Engineer: The target is polyketide cyclase from Corynebacterium: MTTTTPAGELARCGDATILTFRRELAHPIDDVWRTLTDPERTAAWIGPWSGDPGSGTIALTMSAEGDGPPQNVTIVECAEPSSLIVETPGPDDAEGWRLGVRLCEGNVDAAGGPTTALRFTQPIADPAAAADIGPGWHFYLDRFEAALDGRPADMDWDADYYPALKERYSAVTR

The starting minibinder is: SKIEEEKIKKLEKLFKLYGKFFEEIILGEPDFDNKNDVKDFVDQMSSKEKELLKEILKKVGKLEKYEEFFQ

Predicted starting complex, target first:
Amino acid sequence: MTTTTPAGELARCGDATILTFRRELAHPIDDVWRTLTDPERTAAWIGPWSGDPGSGTIALTMSAEGDGPPQNVTIVECAEPSSLIVETPGPDDAEGWRLGVRLCEGNVDAAGGPTTALRFTQPIADPAAAADIGPGWHFYLDRFEAALDGRPADMDWDADYYPALKERYSAVTR
Amino acid sequence: SKIEEEKIKKLEKLFKLYGKFFEEIILGEPDFDNKNDVKDFVDQMSSKEKELLKEILKKVGKLEKYEEFFQ
């Protein structure tokens, strides 16, 4: 994976900064949804999760960062196959992170195969934090695409993402 | 009412993330010249949260001002 994948954009909205990634994926929407939500699939790009989604909370282990303790993830909306909104404890705990993923069917690709448009969003209260958060989601979305393609998610954090992308996420695009 | 207060509390964390939006949309007279900011804010809400906000806005007589952003 290289740093040529689509970077996130930063826009102001009220007092917040919204981080948005847009990816065009050469896969049907149901495959993208399974890679986003199936714990055997998430293990390949972000980490396994456990628990009962019907309870409203699951436990996610972020395996790419070393096997730390599981993080509680609250499911705000899960509308298969198009919308997943979750909340996680952020580093500050008091505010938490709200993460949105929306999928829609895209145009067919050049080979006539189905595509999916993915939009990932996170509102960020402290715009200075975007320089640290943006490279993180860039890294995980590249790992997501690798998992979706059936490739190893072997991106090199220290070489290609942080601090390499920090400057790219240090200023609002507007 | 008690029901409206509980609905407002459920949205309070989301609105605090966006600063003045809670004060301007629910409590005050909004000064939004930038319609994209309002649209971006509503786009971050779940379907249930949008319905809750619409119910609150209807009760306080403001729904027509913001109806276009729920389309």

Analyst: All structures and changes in binding discussed here are predictions, not measurements.

Engineer: What does K20V/D43E do to the binder?

Analyst: It is predicted to be tolerated, ranking about level, so the starting design remains the reference. V20 rests against target G14, whereas K20 grazed D15. E43 keeps the backbone hydrogen bond with target R102 and adds a salt bridge to R119, without net benefit.

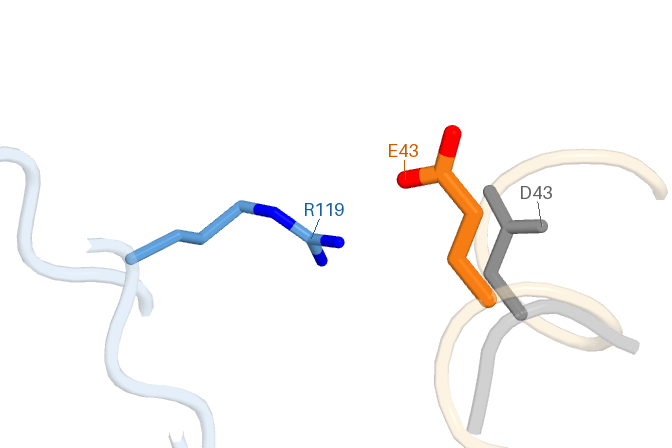
D43E beside target R119, with the old side chain gray, the new one orange and target residues blue. These views use one predicted model apiece and draw its polar contacts as dashes; the description keeps to bonds found in a majority of the models.

Engineer: What about L17W, in the first helix?

Analyst: This substitution is predicted to be advantageous and becomes the reference. Leucine touched target P123. In a shifted pose, tryptophan lies against target E87, G96, W97 and R98 and hydrogen-bonds to E87. Its broad ring and NH donor probably suit this partly polar patch. Binder K16 also gains a hydrogen bond to the target's E95 backbone.

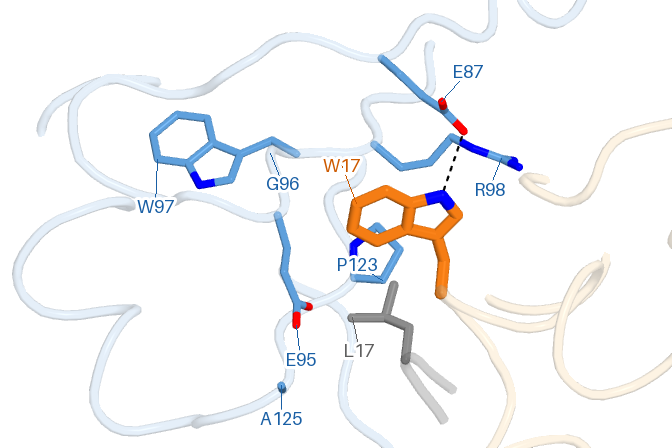
L17W with target E87, G96, W97, R98 and P123.

Engineer: And D40I/Q44T/S47T, in the second and third helices?

Analyst: Together they are predicted to be advantageous, and all three join the reference. I40 keeps contact with target A11 but gives up aspartate's bonds to T20, R22 and R119. T44 still meets target I18 and T121, and T47 preserves the hydrogen bonds to E77. Binder K13 gains a salt bridge to target E87. Less polar side chains may suit the strand surface, but no single substitution can be credited.

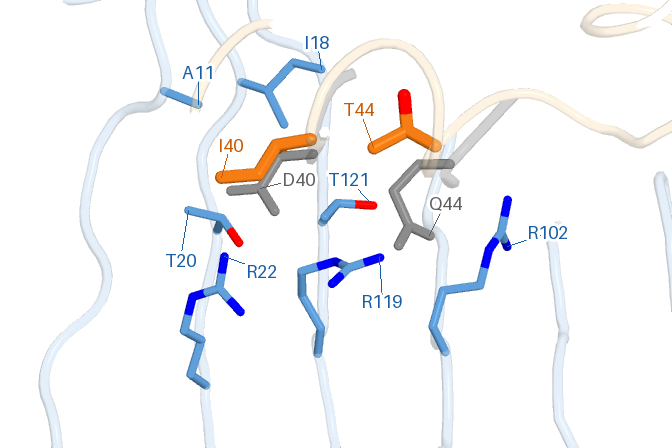
Q44T and D40I with target A11, I18, T20, R22, R119 and T121.

Engineer: How does K16Q/I40V fare?

Analyst: It is predicted to be damaging. Q16 touches target E95 but loses lysine's hydrogen bond to its backbone. V40 contacts target A11 and I18, while binder K20 and E24 lose contacts. The missing bond may matter, though valine's share is unknown.

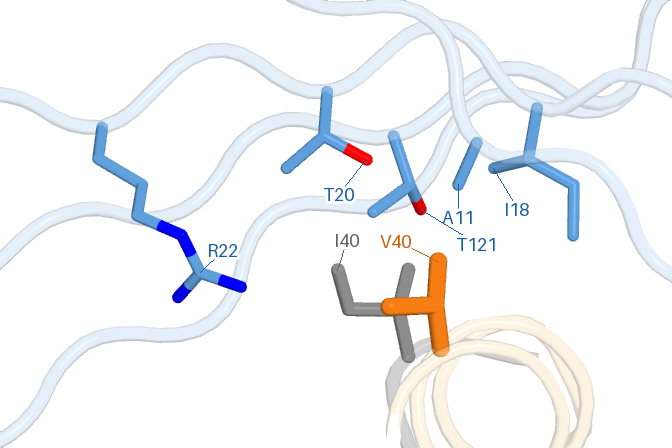
I40V near target A11 and I18.

Engineer: What happens with F21W/E24F?

Analyst: The prediction is that this pair is damaging. W21 adds target A16 to the existing C13 contact, but F24 only brushes G14, where glutamate met both C13 and G14. Binder D37 loses its hydrogen bond to the target's R12 backbone. The larger rings may fit this turn poorly.

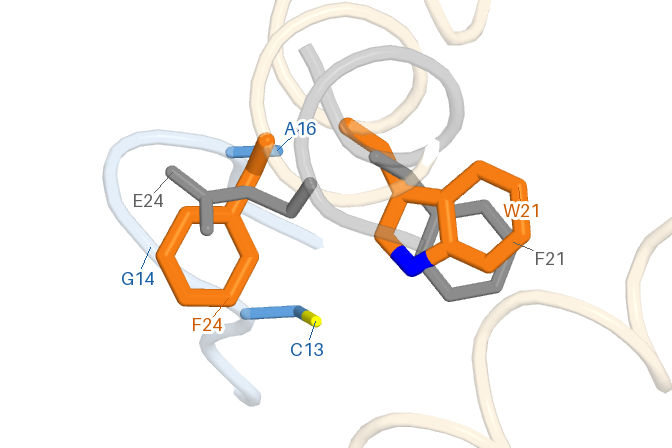
F21W and E24F beside target C13, G14 and A16.

Engineer: And K20H/F41W?

Analyst: This variant is predicted to be damaging. F41 spans target A11, R12, C13, A16, T17 and I18, whereas W41 reaches only C13, A16 and I18. H20 keeps target D15 but loses A16, and binder K16 loses its bond to E95. Phenylalanine seems the closer fit, although both substitutions could contribute.

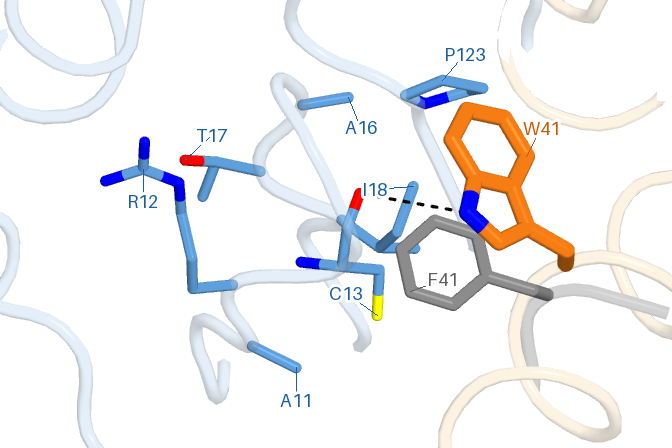
F41W with target A11, R12, C13, A16, T17 and I18.

Engineer: What comes of W17A/F41Y?

Analyst: It is predicted to be severely damaging, and no reliable binding arrangement emerges. Alanine removes the ring that covered target G96 to R98 and bonded to E87. Tyrosine adds a hydroxyl to the ring facing target A11 and I18. Either could unsettle the interface.

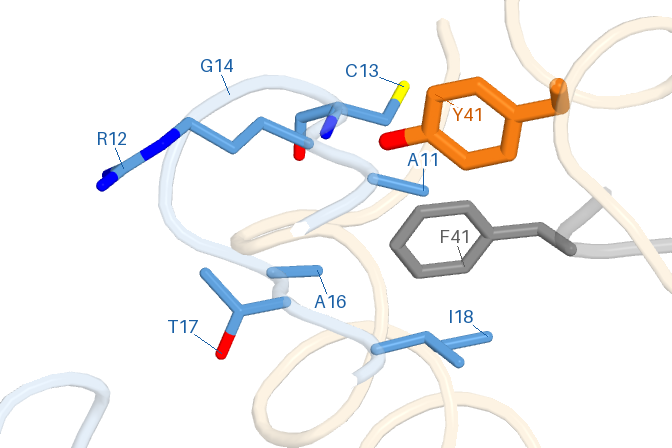
F41Y laid onto the reference pose, with target A11 to I18.

Engineer: How about K13F/D37N?

Analyst: These substitutions are predicted to be damaging. F13 leans on target R98, removing a like-charge pairing but also the salt bridge to E87. Binder W17 loses its contacts with target E87 and W97, while N37 retains the hydrogen bond to the R12 backbone. Disruption around E87 is a plausible cause.

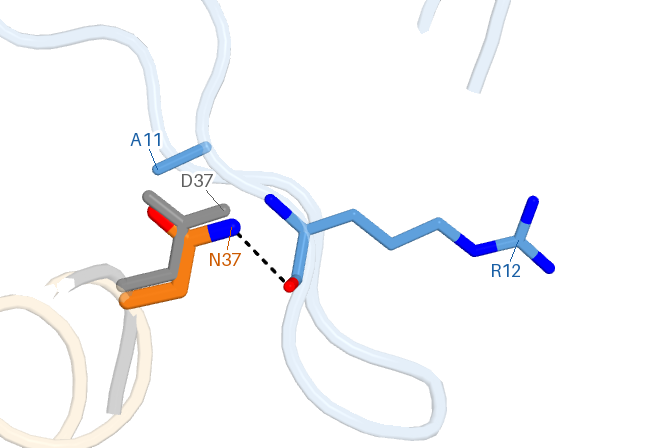
D37N beside target A11 and R12.

Engineer: What does K16T/Y18W/E49D give?

Analyst: A strongly damaging effect is predicted. T16 loses the hydrogen bond to the target's E95 backbone, and W18 contacts target R98 instead of tyrosine's partner, P123. D49 preserves the salt bridge to R98. Binder W17 also loses its bond to target E87, suggesting that the trouble lies along the first helix.

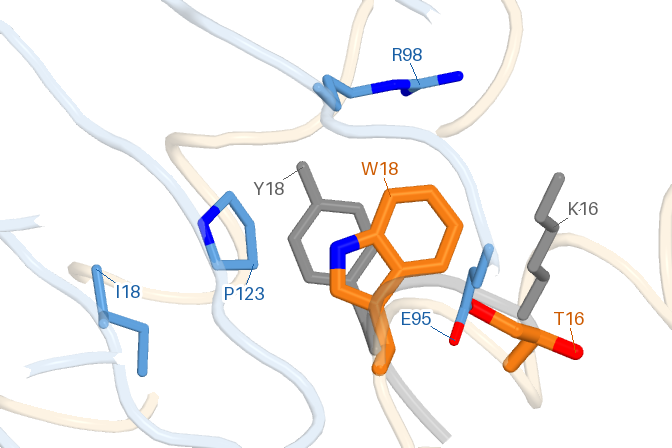
Y18W and K16T with target E95, R98 and P123.

Engineer: And K13N/W17N?

Analyst: That pair is predicted to be highly damaging. Neither asparagine holds a steady target contact, and the binder sits differently. Both links to target E87 disappear, along with the ring's coverage of G96 to R98. Short polar side chains apparently cannot replace that reach and surface.

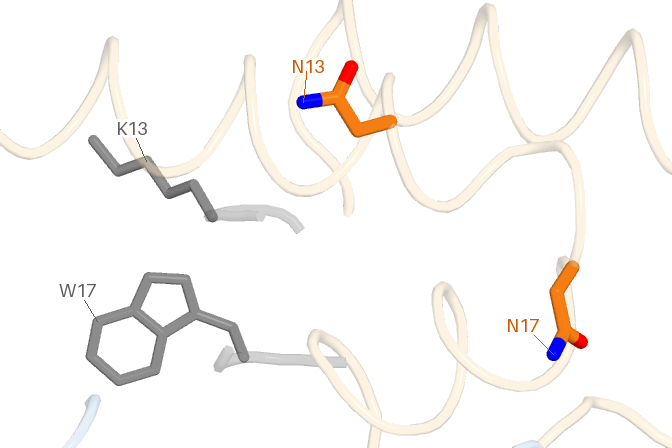
W17N and K13N with the old binder laid onto the new pose, and no target residue close enough to draw.

Engineer: What about E29K/V42I?

Analyst: The variant is predicted to be advantageous and becomes the reference. Neither position, 29 in a loop or 42 in the second helix, steadily touches the target before or after, and binder S46 loses contact with target E77. The contacts do not explain the gain.

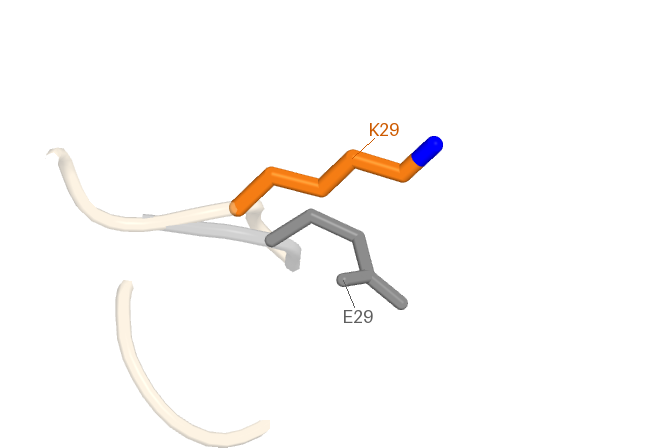
E29K, with no target residue close enough to draw.

Engineer: How does K10I/P30V compare?

Analyst: It is predicted to be advantageous, and both substitutions carry forward. Position 10 makes no steady target contact with either side chain. In the loop, V30 settles against target C13, which proline only skimmed. That nonpolar contact may help, but it is not isolated from K10I.

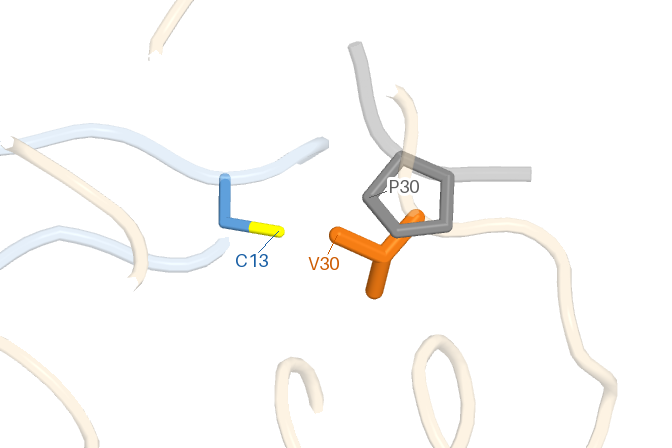
P30V beside target C13.

Engineer: What is the effect of Y18D/I40D?

Analyst: Predictions show it to be severely damaging. Y18 hydrogen-bonded to target R98 and touched P123, whereas D18 sits near the like-charged target D15. D40 forms salt bridges to target R22 and R174, but the pose shifts, and binder K16 and W17 lose their hydrogen bonds to E95 and E87. The new bridges evidently do not compensate.

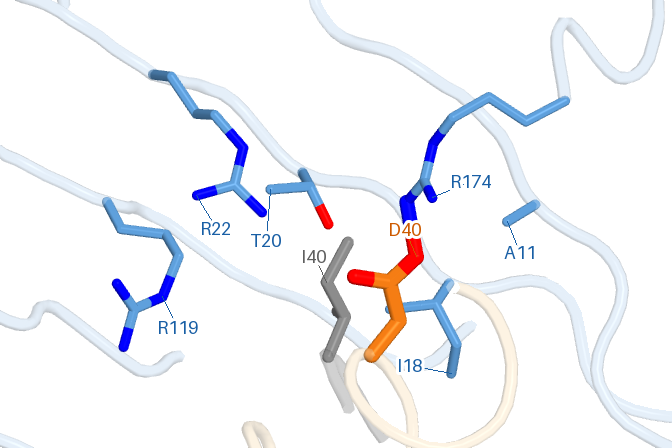
I40D with target A11, I18, R22 and R174.

Engineer: And Y18D/E23S?

Analyst: This too is predicted to be strongly damaging. D18 makes only glancing contact with target D15 and A16, abandoning R98 and P123. Position 23 has no steady target contact either way. Since I40 is retained here, replacing tyrosine is the likelier cause.

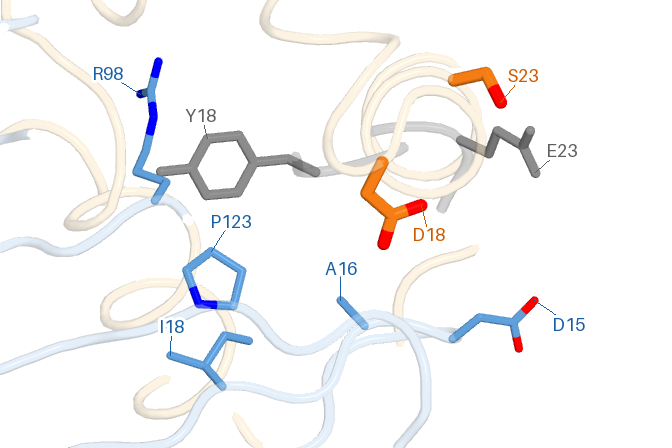
Y18D and E23S with target D15, A16, R98 and P123.

Engineer: What about F21Y/I40D?

Analyst: It is predicted to be very damaging, with no dependable pose to inspect. Both substitutions add polarity at nonpolar contacts, F21 with target C13 and I40 with target A11. That may be the cost, but their effects cannot be separated.

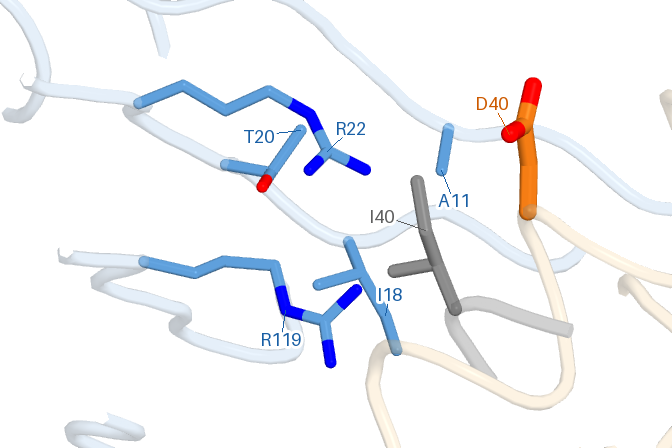
I40D laid onto the reference pose, with target A11, I18, T20, R22 and R119.

Engineer: Which design is best overall?

Analyst: The one carrying K10I/L17W/E29K/P30V/D40I/V42I/Q44T/S47T. Its predicted binding is far better than the start's, with a confidently modelled interface. Its sequence is: SKIEEEKIKILEKLFKWYGKFFEEIILGKVDFDNKNDVKIFIDTMSTKEKELLKEILKKVGKLEKYEEFFQ

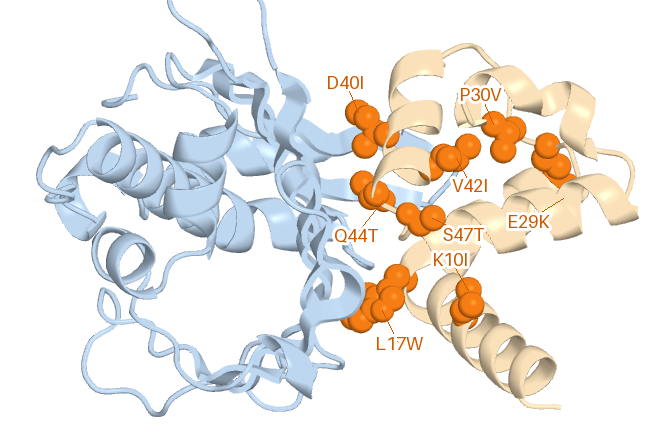
The final complex, with the target pale blue, the binder pale orange and side chains that differ from the start as orange spheres.

Engineer: What does this target want from a binder?

Analyst: The predictions favor tryptophan at binder position 17, covering target G96 to R98 and bonding to E87, the only gain traced to one substitution. Around it, they favor lysines at 13 and 16 for target E87 and E95, and tyrosine at 18 for R98 and P123.

Across target A11 to I18, they favor nonpolar side chains: phenylalanine at binder positions 21 and 41, valine at 30 and isoleucine at 40. Polar contacts complete the interface, joining binder D37 to the target's R12 backbone, D43 to R102 and R119, T47 to E77, and E49 to R98.

They disfavor small residues at 17, aspartate at 18 or 40, and tryptophan or tyrosine at 21 or 41, though these warnings all come from combined substitutions. A new salt bridge alone does not ensure better predicted binding.